Engineer: The target is a peptidyl-prolyl cis-trans isomerase from a Saprospiraceae bacterium: MSKTVTFLMIIVSIGWGCKSEKSSAKITSIKLSIPTIQEDEVIARCSPWLADQIDSDVARQQNEVVNYIIDKKWDLQMGSGGIFYHIIAAGEDLKASWGTRVSVHYNGYDLEGNVFDSSYKRAQSFKFYVGNVIPGWNQALPLLGKGGKAFFLIPAYLAYADEGFMDLVPPGQHLIFYIELIEILD

The starting design, our first template, is an 89-residue minibinder: MFDKENSYVLELEFFSRKALNEFLEEVNEEIEEAELEDLIEVEVEPEDEEGEEFRVRIYYSKDAYDLIKNGLRPYKPRKVNEEELEEEE

Predicted starting complex, target first:
Amino acid sequence: MSKTVTFLMIIVSIGWGCKSEKSSAKITSIKLSIPTIQEDEVIARCSPWLADQIDSDVARQQNEVVNYIIDKKWDLQMGSGGIFYHIIAAGEDLKASWGTRVSVHYNGYDLEGNVFDSSYKRAQSFKFYVGNVIPGWNQALPLLGKGGKAFFLIPAYLAYADEGFMDLVPPGQHLIFYIELIEILD
Amino acid sequence: MFDKENSYVLELEFFSRKALNEFLEEVNEEIEEAELEDLIEVEVEPEDEEGEEFRVRIYYSKDAYDLIKNGLRPYKPRKVNEEELEEEE
């Protein structure tokens, strides 16, 4: 039995890309739902990603994330730049690339699946140039074409690092994003 | 009048003048529409160089906190520390 939860919220949108108005934000129930695989399979896939020596902050964070993936049995692949991903749909053949302006919808989650940010909640896509956002997104977007959808697990050093971001993201937080590439604009 | 000395400060980097100009246009539109000229001031370095990289400082009052939060989400701003601000005085 699946249940779609629609939660209407009045949010005064004052910021980049929003007019000043009161609106109800429709909470789209795109819950954290990375597929799982068998325990022996996830251990075999992911154990090579563990560094034998923790000789840097990057290595430490990678091992933290990899151990978490193994514990959750998530069906993720490791990207060459250190993000982890599950492609739901790759989208059209033309992929986003560095310097491309794109429009996306997204949810941001902590590792427990709590949503900290959502463009769906604001009912407005986010437009930006690939290359100009957190490093993990700059690595993620080129995996998608128009209509592409994926989950990305991004270690903190590729997100907001030790600084965090205001009251949204605490220092050192590893993040998961669901990203839907709506359009490649130019 | 905006009180720059008692404001919060964040800094962003942009990889091209094109991306910088689009960001600045969006910021200016939001400031004008929301009548926030007294809450936010933006500085760009270098101002006129055809460069590889541009730095944008955003000074904002506490009352602009939610605007800044909503406008900068996937960007990676950094805090400007007191030592950097003192060097400019």

What is the site like?

Analyst: On the target, one stretch runs from Phe126 through Tyr129 and Asn132 to Ile134. Another includes Tyr160 and a loop bearing Phe165, Met166, Asp167 and Leu168. Asp117 and Arg122 add charge. The binder meets them with its first strand, two helices and the adjoining loops. Every structure and change in binding we discuss is computed, not measured.

Engineer: How do Asp66Ser and Gly71Asp change predicted binding? Both sit in the binder's second helix, without lasting target contact.

Analyst: They leave it about as is, so the template stays. The mutant's placement is too uncertain to describe contacts.

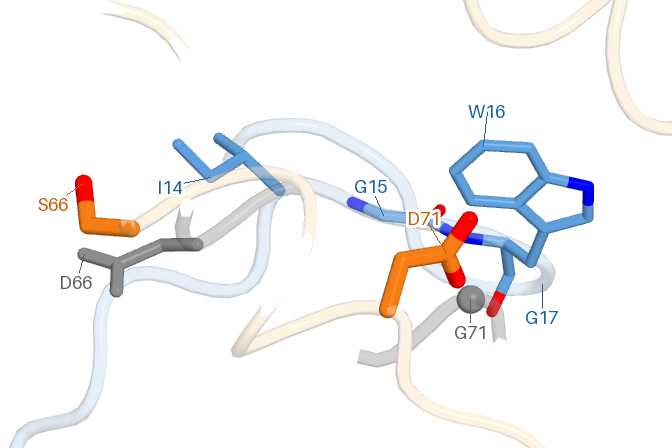
Gly71Asp and Asp66Ser on the earlier pose, near target Ile14 and Trp16, with old side chains gray, new ones orange and target residues blue. The close-ups each come from a single predicted structure, whose polar contacts are dashed; the text counts only contacts that most of the models share.

Engineer: Rank Phe15Tyr with Lys18Arg against the template. Loop residue Phe15 touches target Trp98, Gly99, Tyr129, Gly131 and Asn132, while Lys18, in the first helix, pairs with target Asp186.

Analyst: They look equivalent in the prediction, so neither swap is kept. The pose is unreliable, but keeping a ring and a positive charge may explain the tie.

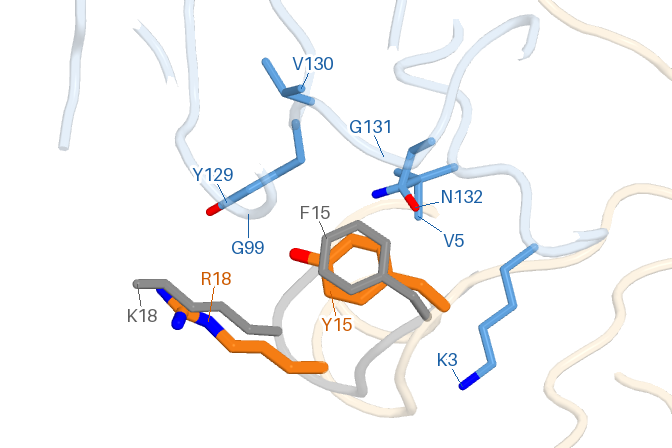
Phe15Tyr and Lys18Arg, with target Gly99, Tyr129 and Asn132.

Engineer: Is Asn70Asp with Pro74Gly predicted to bind worse? Asn70, in the second helix, grazes target Ile14. Pro74, in the following loop, lies against target Phe126, Val133 and Trp137.

Analyst: No, it is expected to bind better, and it becomes the template. The binder shifts, and Asp70 meets target Trp16. Gly74 loses proline's packing, keeps its backbone hydrogen bond to target Ile134 and adds one to Tyr160. Flexibility may help the loop settle, though either swap could be responsible.

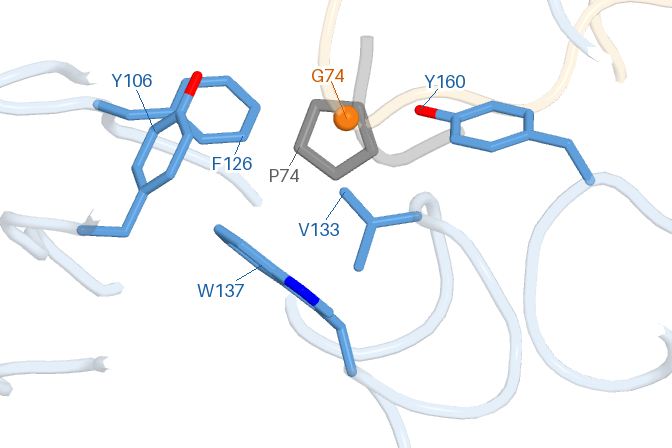
Pro74Gly, with target Phe126, Val133, Trp137 and Tyr160.

Engineer: What does Glu22His do? Glu22, in the first helix, touches and hydrogen-bonds to target Tyr129.

Analyst: It boosts predicted binding and is carried forward. In a shifted pose, His22 rests against target Tyr129 and Lys127 and hydrogen-bonds to the latter's backbone. A polar ring probably suits this strand edge by offering both a flat face and a hydrogen bond.

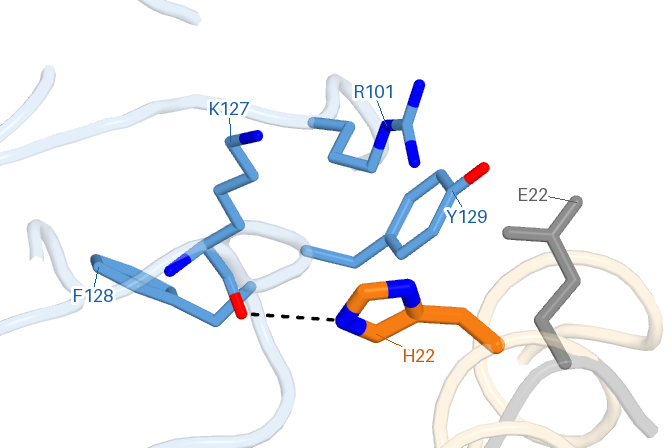
Glu22His, with target Arg101, Lys127 and Tyr129.

Engineer: Which is predicted to be stronger, the template or Asn28Tyr with Lys69Arg? Asn28, in the first helix, is off the interface. Lys69, in the second, touches target Met166 and Leu168 and pairs with Asp167.

Analyst: The mutant appears stronger in the model and takes over as template. Arg69 keeps those contacts and reaches target Phe165, although binder Ile68 leaves Met166. Tyr28 stays clear of the target. Arginine's broader tip plausibly covers this loop better, but its effect isn't isolated.

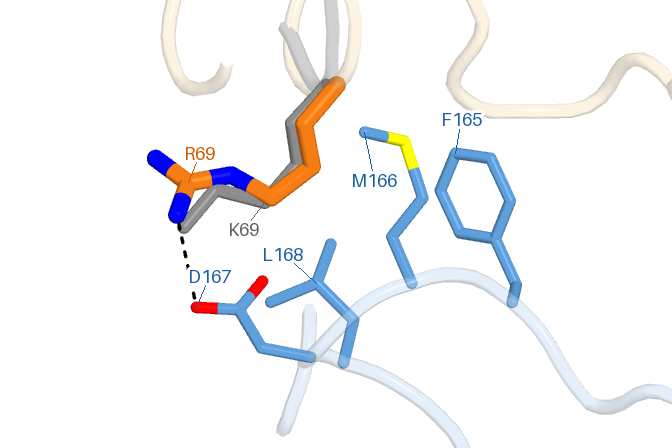
Lys69Arg, with target Phe165, Met166, Asp167 and Leu168.

Engineer: Would Asp63Glu with Arg73Ser weaken predicted binding? Asp63, in the second helix, has no stable contact. Loop residue Arg73 touches target Leu168 and forms a salt bridge with Asp117, close to the like-charged Arg122.

Analyst: Yes, it is predicted to be far worse, so the template stays. Ser73 hydrogen-bonds to target Asp117 and touches Phe165, but the salt bridge goes and the binder shifts. Glu63 makes no contact. The lost charge pair may matter, though the swaps can't be separated.

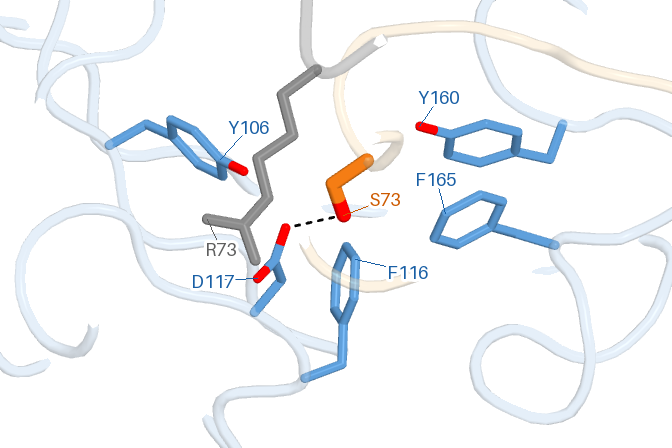
Arg73Ser, with the old binder laid onto the new pose beside target Tyr106, Asp117 and Phe165.

Engineer: How about Arg73Ser with Val27Leu and Pro77Thr? Val27, in the first helix, is away from the target, and loop residue Pro77 rests on target Phe165.

Analyst: Predicted binding is about unchanged, and none is kept. Ser73 hydrogen-bonds to target Tyr106 and Asp117, Thr77 only brushes Glu163 and Phe165, and Leu27 makes no contact. The salt bridge seems dispensable in this combination, perhaps because the hydrogen bonds compensate.

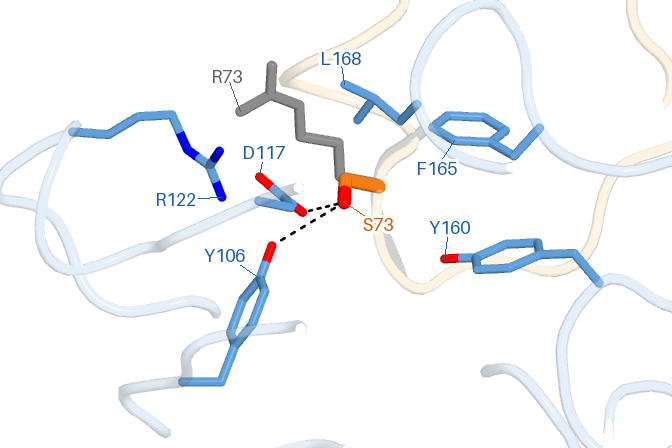
Arg73Ser, with target Tyr106, Asp117 and Arg122.

Engineer: Rank Tyr75Ile against the template. Loop residue Tyr75 lies against target Phe126, Asn132 and Val133, and its backbone bonds to Tyr160.

Analyst: The template is predicted to bind far more strongly and stays. The mutant has no trustworthy pose. Since this is a lone swap, I infer that a short, branched side chain can't replace tyrosine's broad ring here.

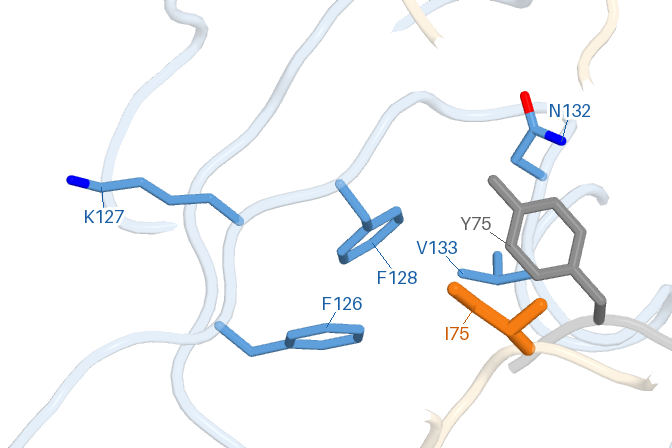
Tyr75Ile, with target Phe126, Asn132 and Val133.

Engineer: Are Phe14Tyr, Gly74Gln and Arg78Lys together expected to bind worse? Phe14, on the first strand, touches target Asn132. In the loop, Gly74 bonds to target Ile134 and Tyr160, and Arg78 grazes Glu163.

Analyst: Yes, far worse by prediction, so they are dropped. The pose is uncertain. Glutamine might crowd a spot that accommodates glycine or compact proline, but the other swaps could also be responsible.

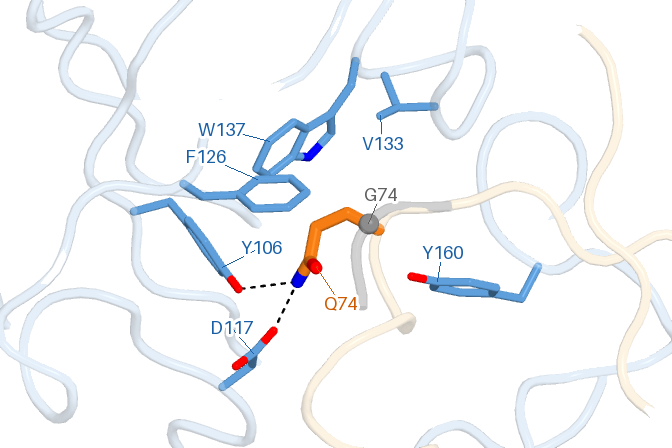
Gly74Gln, with target Phe126, Val133, Trp137 and Tyr160.

Engineer: What do Glu13Lys and Arg73Ser do? Glu13, on the first strand, bonds through its backbone to target Asn132, and Arg73 pairs with Asp117.

Analyst: They sharply erode predicted binding, and the template stands. Lys13 keeps the backbone bond, and Ser73 hydrogen-bonds to target Asp117. The binder shifts, with Phe14 moving from target Asn132 to Tyr129. Arginine may help hold the pose when other changes don't compensate for its loss.

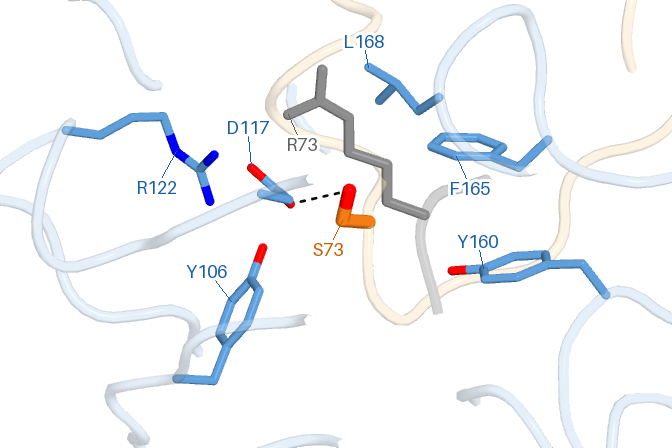
Arg73Ser, with target Tyr106, Asp117 and Leu168.

Engineer: Which ranks higher, the template or Gly71Lys with Arg73Ser? Gly71 has no lasting contact, while Arg73 meets target Asp117 and Leu168.

Analyst: The template, by a wide predicted margin, so it stays. Lys71 just reaches target Phe126, Ser73 retains only a hydrogen bond to Asp117, and the binder again shifts. The shared serine is a suspect, though it was tolerated alongside Val27Leu and Pro77Thr.

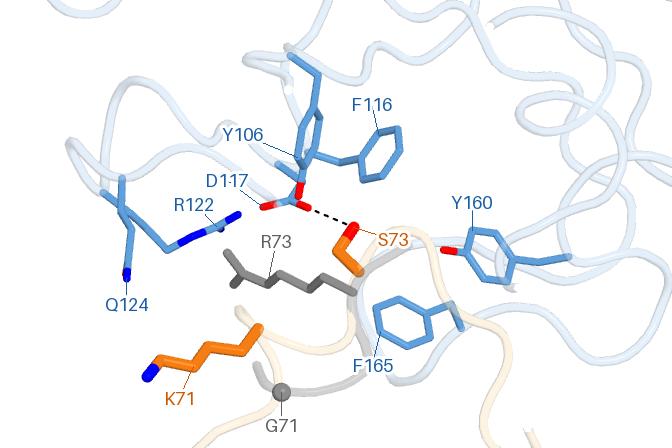
Arg73Ser and Gly71Lys, with target Tyr106, Asp117 and Arg122.

Engineer: Is the mutant with Tyr65Glu, Arg69Met and Arg78Asn predicted to bind worse? Tyr65, in the second helix, touches target Met166 and bonds to Asp167's backbone. Arg69 pairs with that aspartate, and Arg78 skims target Glu163.

Analyst: Yes, the mutant is expected to be far weaker and is set aside. Its placement is unclear. Losing a ring and two positive charges while adding an acid probably suits this acidic loop poorly, though no single swap can be blamed.

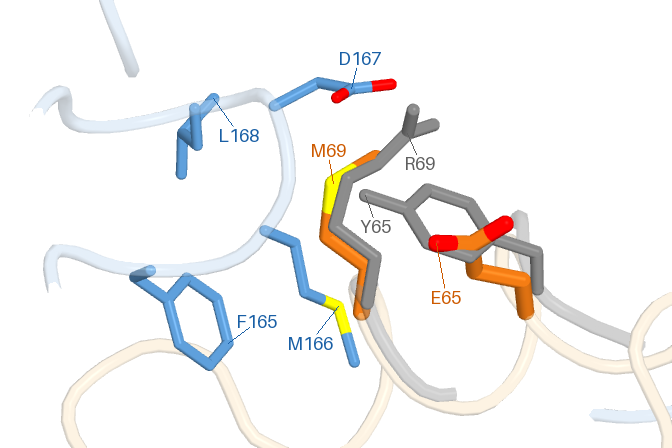
Arg69Met and Tyr65Glu, with target Phe165, Met166, Asp167 and Leu168.

Engineer: How do Arg73Tyr and Lys76Asp change things? Arg73 pairs with target Asp117, and Lys76, in the same loop, lies along target Tyr160.

Analyst: Predicted binding falls steeply, so neither is kept. No dependable pose emerges. Tyrosine may be too bulky near target Asp117, or aspartate too short to cover Tyr160.

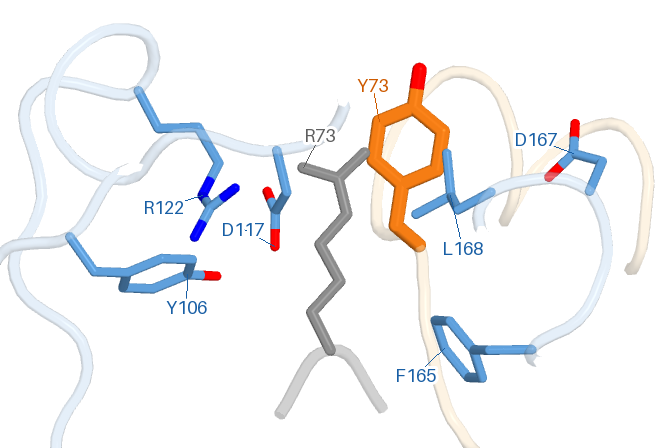
Arg73Tyr on the earlier pose, with target Tyr106, Asp117 and Arg122.

Engineer: Rank Glu13Lys, Arg17Lys and Val27Leu against the template. Glu13 has its backbone bond to target Asn132, and the other two, in the first helix, are off the interface.

Analyst: The mutant is predicted to be stronger and becomes the template. Lys13 only skims target Asn132, while binder Phe15 bonds to that residue and Ala19 touches it. Lys17 and Leu27 make no stable contact. The contacts don't clearly explain the gain, but Lys13 is evidently compatible with it.

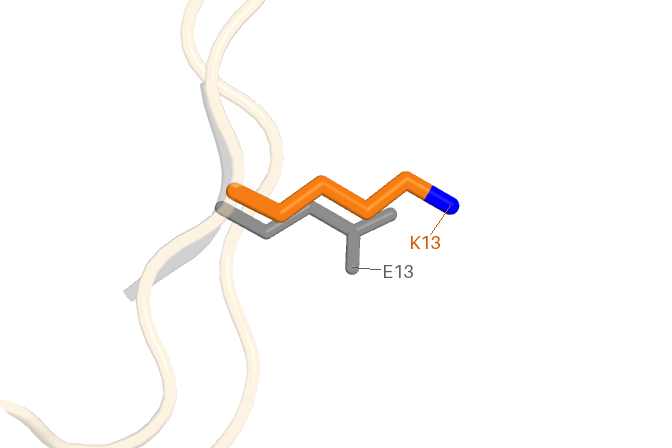
Glu13Lys, with no target residue near enough to draw.

Engineer: Is Glu53Lys with Asp63Glu expected to bind worse? Neither loop residue Glu53 nor helical Asp63 holds on to the target.

Analyst: Yes, far worse in the model, so the template stays. The new residues make no stable contact either, yet the binder shifts, and its Phe14 and Phe15 lose their hold on target Asn132. The cause is unclear. Asp63Glu also featured in an earlier steep loss, so Arg73Ser may not explain that one.

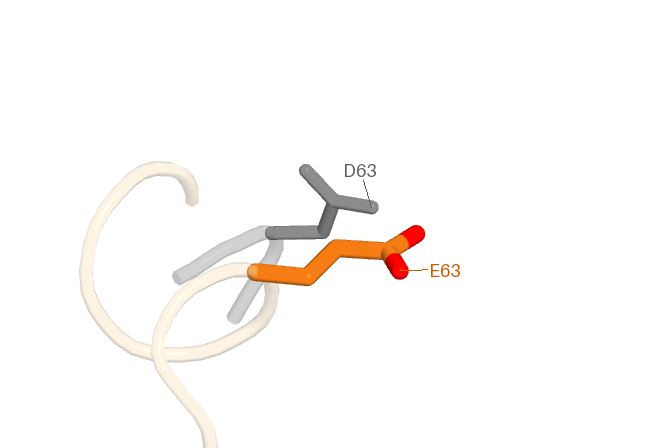
Asp63Glu, with the old binder laid onto the new pose and no target residue near enough to draw.

Engineer: What comes of Phe14Tyr, Ala19Val and Arg73Tyr? Phe14 touches target Asn132, Ala19 in the first helix meets Tyr129 and Asn132, and Arg73 pairs with Asp117.

Analyst: They greatly erode predicted binding and are dropped. The pose is too doubtful to read. Each tyrosine has appeared in another large loss, but never alone, and valine could crowd alanine's spot.

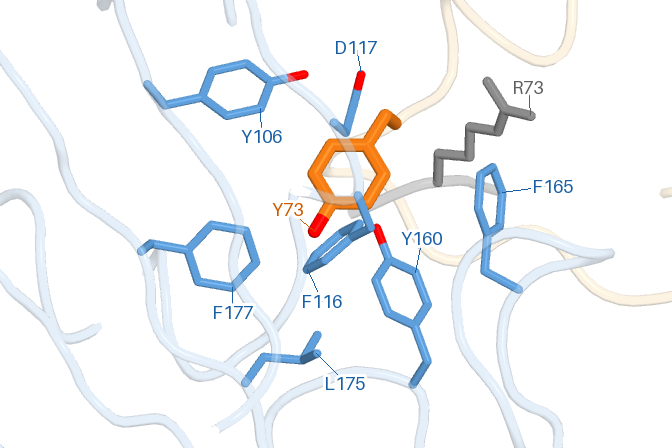
Arg73Tyr, with target Tyr106, Asp117 and Tyr160.

Engineer: Which is predicted to be stronger, the template or Arg73Ser with Pro77Thr? The original residues meet target Asp117 and Phe165, respectively.

Analyst: Neither, as they are modelled about equal, so the template stays. Ser73 hydrogen-bonds to target Tyr106 and Asp117 and touches Phe165, which Thr77 only grazes. Serine holds level only in mutants with Thr77, so removing that proline may let the loop adjust.

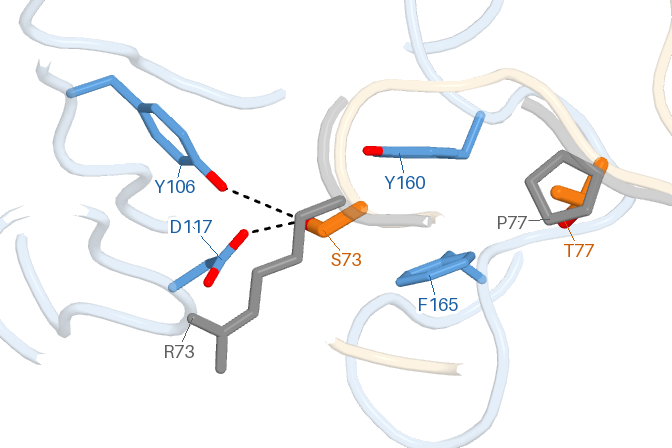
Arg73Ser and Pro77Thr, with the old binder laid onto the new pose beside target Tyr106, Asp117 and Phe165.

Engineer: Which design is best overall?

Analyst: The current template, carrying Glu13Lys, Arg17Lys, Glu22His, Val27Leu, Asn28Tyr, Lys69Arg, Asn70Asp and Pro74Gly. It is predicted to bind far better than the start, with a confidently modelled interface: MFDKENSYVLELKFFSKKALNHFLEELYEEIEEAELEDLIEVEVEPEDEEGEEFRVRIYYSKDAYDLIRDGLRGYKPRKVNEEELEEEE

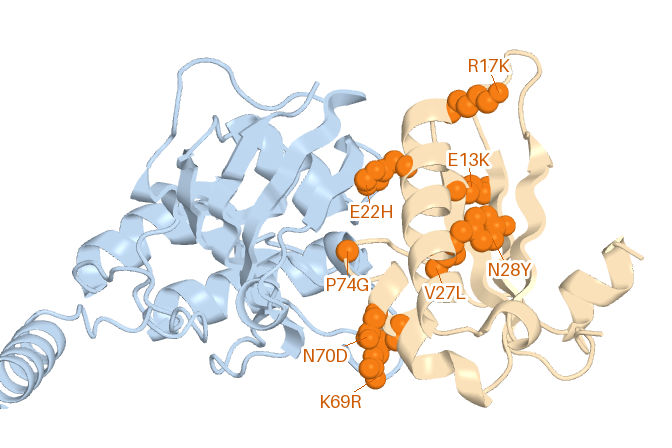
The final complex, with the target pale blue, the binder pale orange and side chains that differ from the start as orange spheres.

Engineer: What does this target want from a binder?

Analyst: The predictions favor rings along its Phe126 to Asn132 stretch. Binder His22, against target Lys127 and Tyr129, and binder Tyr75, against Phe126, have the clearest support, each from a lone swap. Binder Phe14, Phe15 and the small Ala19 gather around target Asn132.

The remaining preferences rest on combined swaps. The target's Phe165 to Leu168 loop suits an aromatic at binder position 65 and a long positive side chain at 69. Binder Gly74 offers backbone bonds to target Ile134 and Tyr160, and Lys76 lies along both. Target Asp117 is best served by Arg73, with serine breaking even only alongside Thr77.

The predictions argue against isoleucine at binder position 75 and, less firmly, against tyrosine at 14 or 73, glutamine at 74, and acids at 65 or 76. Positions off the interface need care too, since both mutants with Glu63 are predicted to bind far worse.